A single glutamate, set among leucines on a helix, gives this site its character: an acid in greasy surroundings, within reach of a binder that can offer it a partner. It belongs to the RNA polymerase sigma factor 70 region 4 type 2 domain-containing protein from Paracoccus, and the sequence used here may be one domain of that protein. Sigma factors direct bacterial RNA polymerase to its promoters.

Target sequence: MDQGGAKLQDDLGKVRTFARLICVDDESAAALLERALKEAIQLAEQGMVIDVAVRMLALMCSDPSLQAPKIVAFEPAARHGHDALVAGIRALPLPQRRALVLLDVLRLSPHDAMRVLNLDRRLLESRRDAARVMLRKMLGR

The binder is a nanobody, whose three loops, CDR1 to CDR3, usually do most of the contacting.

Starting nanobody: QVQLQESGGGLVQAGGSLRLSCAASGSRFNFLFMGWYRQAPGKQREFVAISARGVELYAGSVKGRFTISRDNAKNTVYLQMNSLEPEDTAVYYCNVWNLAYDYWGQGTQVTVSA

Modelled complex:
């Protein structure tokens, strides 16, 4: 925590990006992020946290408030580049979306992503690969 | 469009106190995090304190001496800096962010003389 502002800012940025891409609306994303941060700080105060970013991501993935998204359709015609990519990611089924976001967007190591999702490597990579196929199809690639 | 204005920096002797303020102007936004970073000459920018809704986090070097607080109605974050040491000399930057954007202030100089 006392390494430098760059590491903390980078870690919180990763967690913010995850929440944004996993939740379909900003209110639920904000609420989830606040709960995860509060729990991570409480665990750190008890001496139980080594990697704040990985711990927060894991807490967010285990939170029972993650519900099916309200947006069920991807509409590609009005979007380009980054906006189309974000919309496509948010339309993925949640198991595949989590794997893709952790590995491809946040660039976590496979080891850390396995810890976050409590999955073995083969299932993690299978979900990420399926997400890539679905996303390419949505974006016409 | 959000503009950040820091104030409250200056020259103070060791053992003294300063209070920094950072006001966000523009449309009212609900920021998730508001915080302070600092950068001494020739060093990397380092974390000082961050306030999320309901939780505060401090760098180990300032814990117990600095207190962060926020006034959400005014979109303003404060840093009360007590028992200042020469090692606290730096440009202090306000940083605020929500899910889509993060913003940095211009910085305010804090100089602590022996």

Residue numbers simply count along each chain as shown. The glutamate is target E34. Around it lie L8, L12, L33, L37 and I41, which are greasy, and R16, R20, D26, K38 and E45, which are charged. Both the structures and the effects described here come from computation, not measurement, and real binding may differ. The starting nanobody has no reliable predicted placement on the target, so its own contacts cannot be described. Each design below is compared with the current lead, which at first is this starting nanobody.

**Design 1: D102R**

This swap sits late in CDR3 of the binder and replaces a negative side chain with a longer, positive one. What D102 touches beforehand is unknown, because the current lead has no dependable pose. In silico, the design underperforms the current lead, which stays in place. R102 has no dependable pose either, so the contacts offer no explanation.

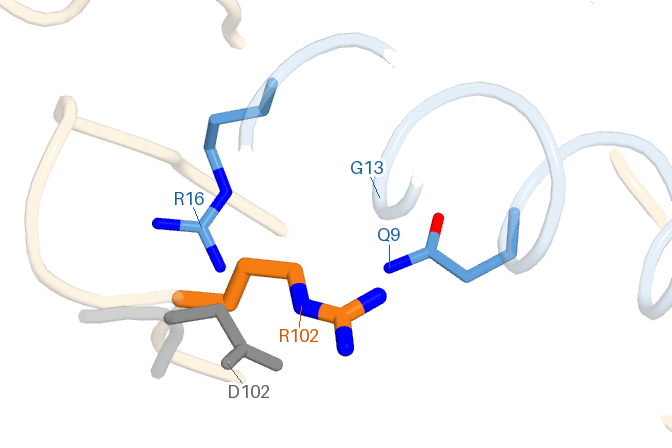
Close-up of the D102R swap, with the old side chain in gray, the new one in orange and target residues Q9, G13 and R16 in blue. Each close-up shows one of several predicted models, with close polar atoms joined by dashes; the text follows the consensus of the predictions, so the two can differ.

**Design 2: G54S**

Position 54 is in the binder's CDR2. The swap gives a glycine, which has no side chain, a small hydroxyl group. The contacts of G54 are again unknown. The swap is predicted to strengthen binding, and the design becomes the current lead, so S54 is carried forward. The model now places S54 against target E34, with one hydrogen bond from the binder's backbone and another from the serine side chain. The likely benefit is polarity, since a hydroxyl can hydrogen-bond to an acid and glycine has none to offer.

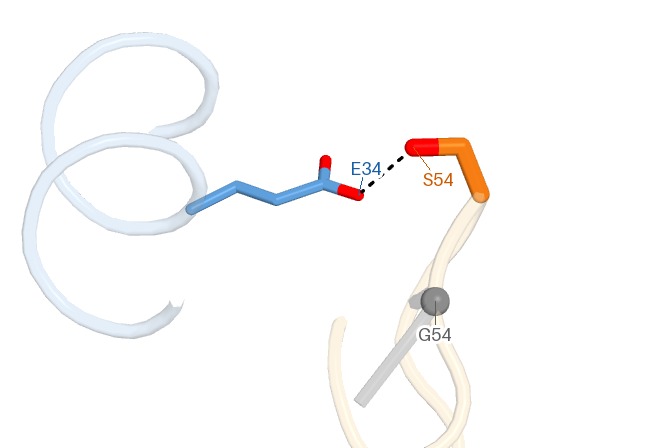
Close-up of the G54S swap beside target residue E34.

**Design 3: R53F**

Next to S54 in CDR2, binder R53 forms a salt bridge with target E34 in the current lead. The swap puts a neutral aromatic ring in its place. The modelled interaction gets weaker, and the current lead is kept. F53 has no reliable placement, so no new contacts can be read. A probable reason is charge: phenylalanine cannot pair with an acid as arginine does.

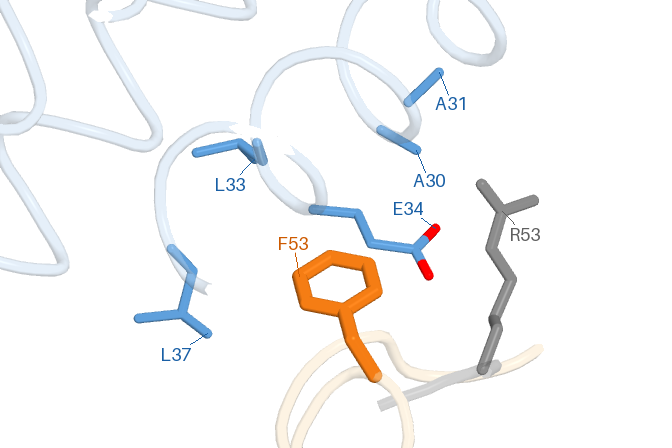
Close-up of the R53F swap, with target residues A30, A31, L33, E34 and L37.

**Design 4: R53Y**

The same arginine, with the same salt bridge to target E34, is now exchanged for tyrosine, an aromatic residue that also carries a hydroxyl. This design underperforms the current lead by a wide margin in silico and is set aside. Y53 has no trustworthy pose. Loss of the positive charge again fits the result, but the contacts do not show why tyrosine fares worse than phenylalanine.

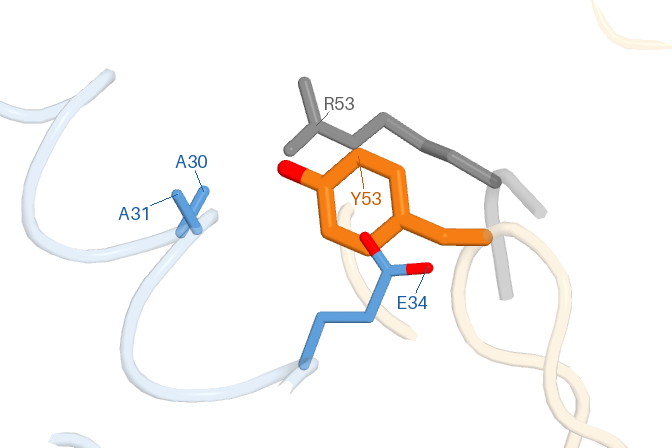
Close-up of the R53Y swap, with target residues A30, A31 and E34.

**Design 5: N95G**

N95 lies at the start of the binder's CDR3 and has no steady contact with the target in the current lead. The swap removes its side chain altogether. Binding is predicted to weaken, and the current lead remains. With no firm contact before and no dependable pose after, the contacts leave this result unexplained.

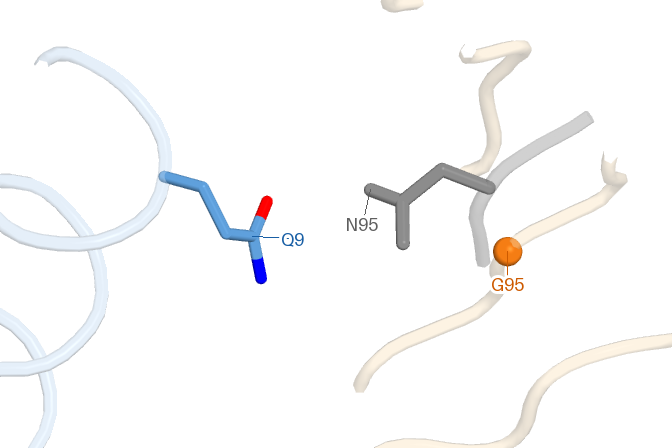
Close-up of the N95G swap, with target residue Q9.

**Design 6: W97M**

In the middle of CDR3, binder W97 lies against target R16 and L33. The swap trades its broad aromatic ring for a slimmer, flexible, still greasy chain. The design outperforms the current lead in silico and replaces it, so M97 joins S54. M97 now rests against target L12 and R16, while the backbones of binder N98 and Y101 each gain a hydrogen bond to R16. The smaller side chain may let the loop settle closer to the helix.

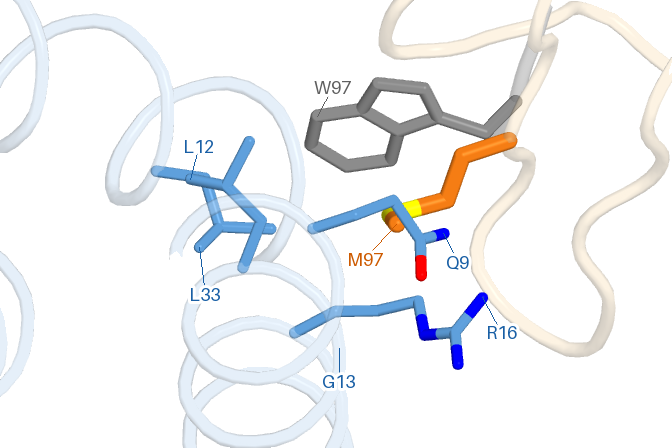
Close-up of the W97M swap, with target residues Q9, L12, G13, R16 and L33.

**Design 7: E56T**

Binder E56, in CDR2, makes no steady contact with the target. The swap replaces its acid with a shorter, neutral side chain. The predicted binding is essentially unchanged, and the current lead is retained. T56 makes no steady contact either. Nearby, L57 gains packing against target M1, while A52 loses its packing against E34 and R53 loses a salt bridge with E27. A side chain that does not engage the target probably has little to lose.

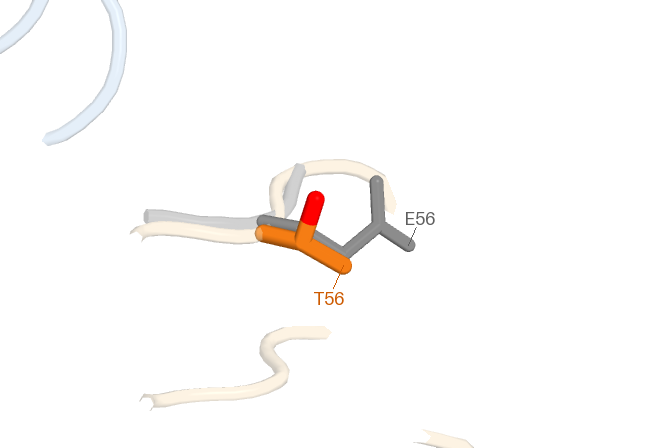
Close-up of the E56T swap, where no target residue is close enough to be drawn.

**Design 8: F33M, V55S and A100L**

Three swaps come together, one in each CDR. In the current lead, binder F33 nestles against target L12 and L37, V55 lies against K38, and A100 makes only slight contact with R16 and R20. The combined design is predicted to weaken binding, so none of the three is kept. M33 still reaches L12 and L37 and adds L33, and L100 now packs against R20, but S55 keeps only faint contact with K38 and I41. Y37 gains a hydrogen bond to Q9, and R53 loses its salt bridge with E27. The smaller, polar serine may cost greasy contact, though no single swap can be blamed.

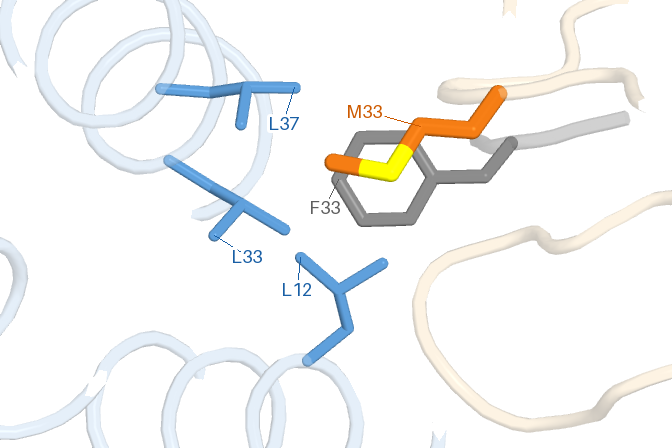
Close-up of the F33M swap, with target residues L12, L33 and L37.

**Design 9: I50D, L57M and L99I**

Here two CDR2 swaps are joined by one in CDR3. Binder I50 grazes target L8 and L12, L57 packs against I41, and L99 sits against D26 and A29. In silico the trio falls far behind the current lead, which stands. None of the new side chains has a reliable pose. Placing a charged aspartate near two leucines is a plausible cause, because I50D is the only swap of the three that gives up a greasy side chain, but its effect is not isolated.

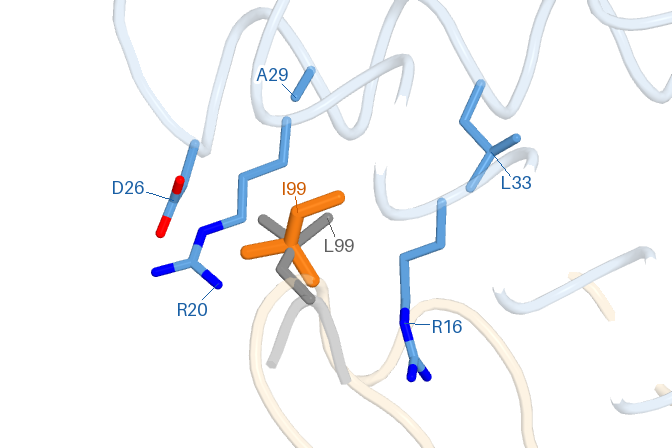
Close-up of the L99I swap, with target residues R16, R20, D26, A29 and L33.

**Design 10: M97D**

Binder M97, resting against target L12 and R16, is exchanged for a short acid. The modelled interaction becomes much weaker, and M97 stays in the current lead. D97 has no dependable placement. An acid could in principle pair with R16, but it is poorly suited to a greasy neighbor such as L12, which may be what counts here.

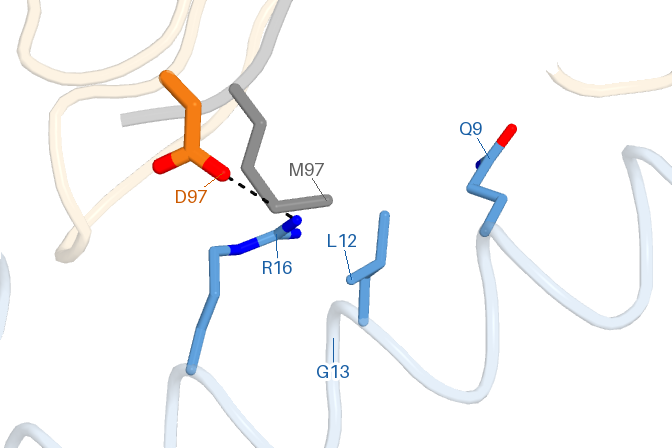
Close-up of the M97D swap, with target residues Q9, L12, G13 and R16.

**Design 11: Y101D**

Y101, in CDR3, hydrogen-bonds to target R16 through the binder's backbone. The swap turns its aromatic side chain into an acid. The model sees hardly any difference in binding, and the current lead is unchanged. D101 keeps the same backbone bond, although A52 loses its packing against E34 and R53 its salt bridge with E27. Since the bond to R16 does not use the side chain, the swap probably leaves the main contact intact.

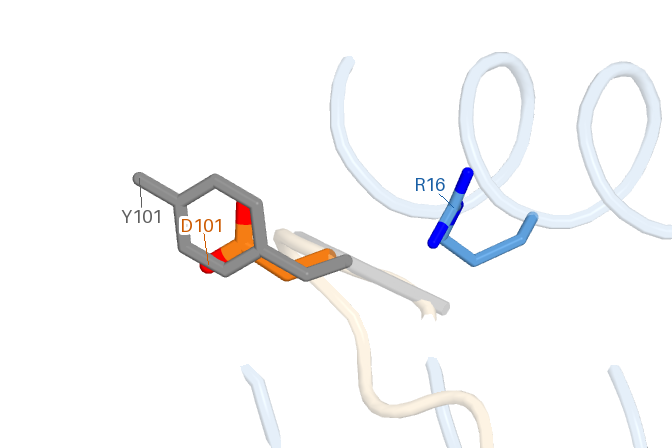
Close-up of the Y101D swap, with target residue R16.

**Design 12: F33Y, E56S and L99S**

In the current lead, binder F33 packs against target L12 and L37, E56 has no steady contact, and L99 lies against D26 and A29. The three swaps make each position more polar or smaller. Together they are predicted to weaken binding severely, and all three are dropped. Y33 keeps both leucine contacts, S56 lightly meets I41, and S99 hydrogen-bonds to D26 but no longer packs against A29. Binder D102 also loses its salt bridge with R16. The shrinkage at position 99 may contribute, but the swaps cannot be separated.

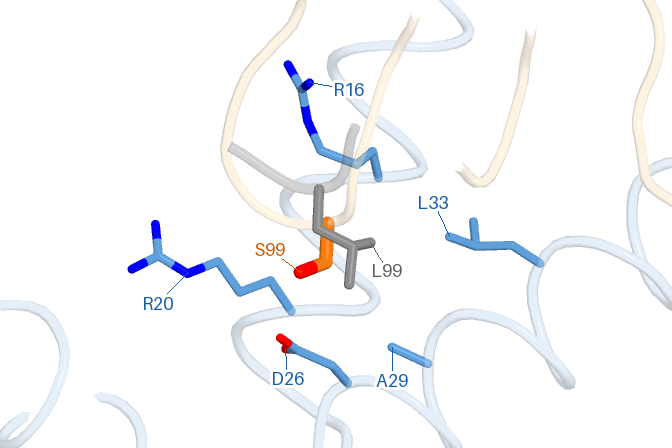
Close-up of the L99S swap, with target residues R16, R20, D26, A29 and L33.

**Design 13: L57I**

Binder L57, in CDR2, packs against target I41. The swap keeps the side chain greasy and changes only its branching. The design performs about level with the current lead in silico and does not displace it. I57 still packs against I41 and also reaches L37. The two side chains are alike in size and greasiness, which probably explains the near tie.

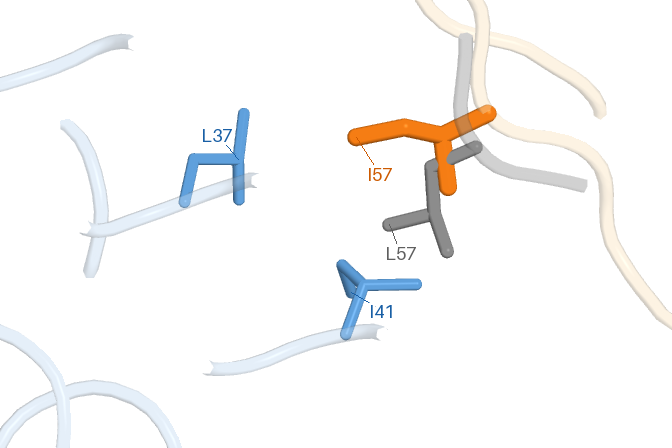
Close-up of the L57I swap, with target residues L37 and I41.

**Design 14: S54W**

Binder S54 holds target E34 through both its backbone and its side chain. The swap puts the largest natural side chain in the place of one of the smallest. Predicted binding drops sharply, and S54 remains. W54 has no reliable pose. Its bulk probably does not fit where a small serine does.

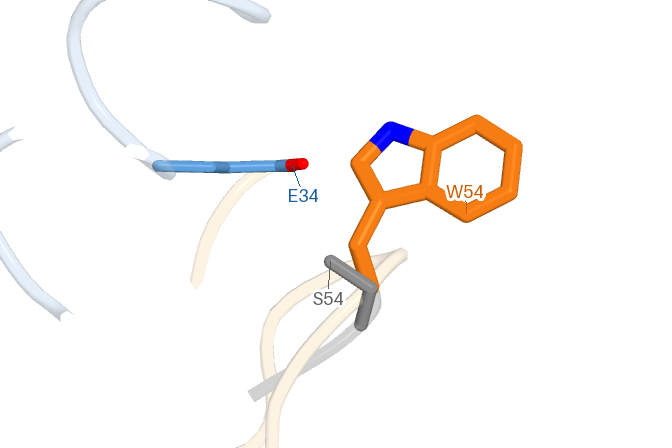
Close-up of the S54W swap, with target residue E34.

**Design 15: N98D, L99M and A100Y**

These three swaps are neighbors in CDR3. In the current lead, binder N98 makes a backbone hydrogen bond to target R16, L99 packs against D26 and A29, and A100 only skims R16 and R20. The trio is predicted to strengthen binding, and all three swaps enter the current lead alongside S54 and M97. D98 keeps the backbone bond. M99 spreads over R20, D26, A29, A30 and L33, and Y100 packs against R20 and D26 while hydrogen-bonding to D26. Elsewhere, L32 gains contact with R16 and V55 with L37 and I41, while A52 loses E34 and R53 loses E27. Larger side chains at 99 and 100 likely cover more of the target, but the gain belongs to the group.

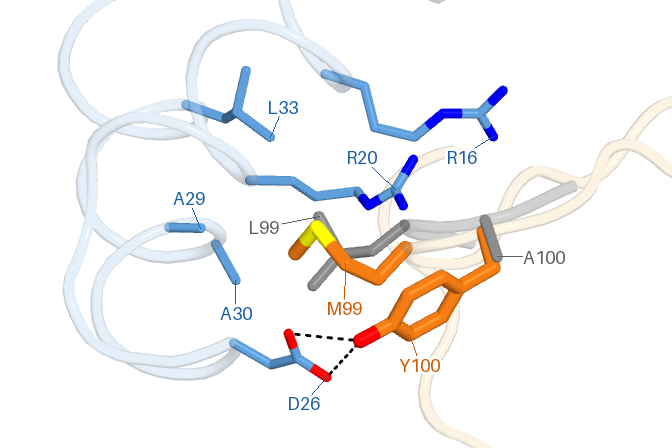
Close-up of the L99M and A100Y swaps, with target residues R16, R20, D26, A29, A30 and L33.

**Design 16: S54A, L57E and D102V**

In the current lead, binder S54 makes its two hydrogen bonds to target E34, L57 packs against I41, and D102 pairs with R16 and hydrogen-bonds to Q9. The swaps remove a hydroxyl, add an acid and remove an acid. The design underperforms heavily in silico, leaving the current lead as it was. A54 has only weak contact with E34, and V102 only weak contact with Q9 and R16. E57 touches M1 and I41 but brings its negative charge near E45. R53 gains packing and a salt bridge with E34, which does not rescue the design. Lost polar partners and the added like charge may all matter, in unknown shares.

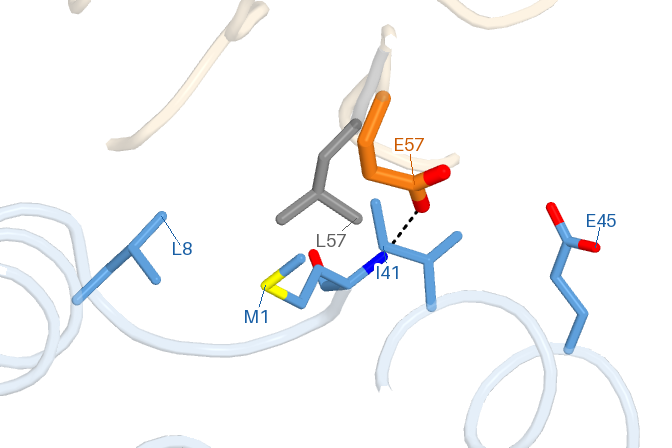
Close-up of the L57E swap, with target residues M1, L8, I41 and E45.

**Design 17: A59Y, M97E and M99K**

Binder A59, near the end of CDR2, lightly meets target D2. In CDR3, M97 packs against L12, and M99 covers R20, D26, A29, A30 and L33. The swaps bring in a bulky ring and two charges. The predicted loss is large, and the current lead holds. No new side chain has a trustworthy pose. Charges replacing two greasy side chains are a likely cause, though the part played by A59Y is unknown.

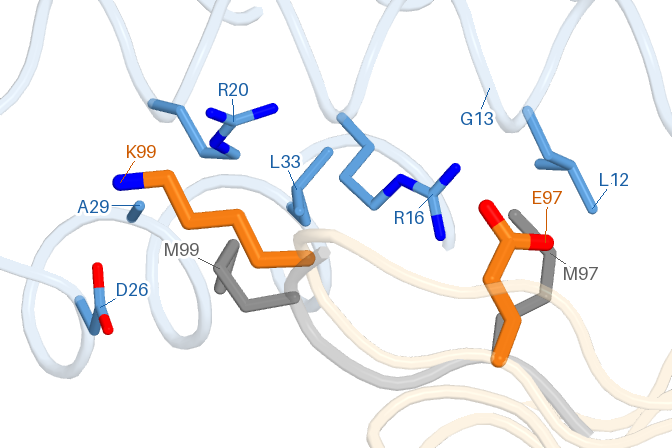
Close-up of the M97E and M99K swaps, with the variant laid onto the earlier design's pose and target residues L12, G13, R16, R20, D26, A29 and L33.

**The best design and what the site asks for**

The overall best is the design that combines G54S, W97M, N98D, L99M and A100Y. It is predicted to bind far better than the starting nanobody, and its modelled interface carries moderate confidence.

Final nanobody: QVQLQESGGGLVQAGGSLRLSCAASGSRFNFLFMGWYRQAPGKQREFVAISARSVELYAGSVKGRFTISRDNAKNTVYLQMNSLEPEDTAVYYCNVMDMYYDYWGQGTQVTVSA

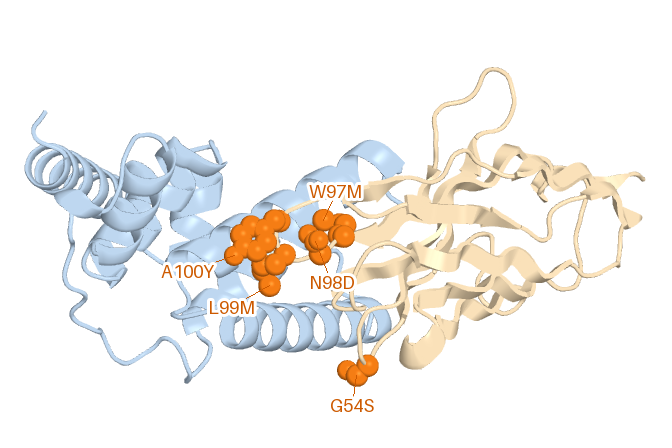
The whole final complex, with the target in pale blue, the binder in pale orange and the side chains that differ from the start as orange spheres.

Around target E34, the predictions favor a small hydroxyl side chain at binder position 54: glycine and tryptophan each do worse alone, and alanine appears in a losing group. Arginine is favored at 53 over either aromatic tried, although in the final model it meets E34 through its backbone.

Against the greasy helix faces, position 97 favors a slim, greasy side chain. Methionine outdoes tryptophan, aspartate does badly alone, and glutamate sits in a failed group. Methionine at 99 and tyrosine at 100 offer broad contact around R20 and D26, but they are credited only together with D98. Position 57 accepts leucine or isoleucine about equally, and an acid there risks meeting E45. F33 and V55 also pack against this surface, but their replacements were tried only in groups, so their individual worth is uncertain.

Near R16, an acid at 102 is the favored choice: arginine does worse there, and valine belongs to a losing group. The backbone at 98 and 101 also holds R16, and the side chain at 101 looks free to vary. Position 56 tolerates threonine, whereas glycine at 95 is best avoided, for reasons the contacts do not reveal.

Overall, the predictions favor greasy side chains facing the leucines, polar or charged partners only where E34, D26 and R16 can answer them, and no bulk at position 54.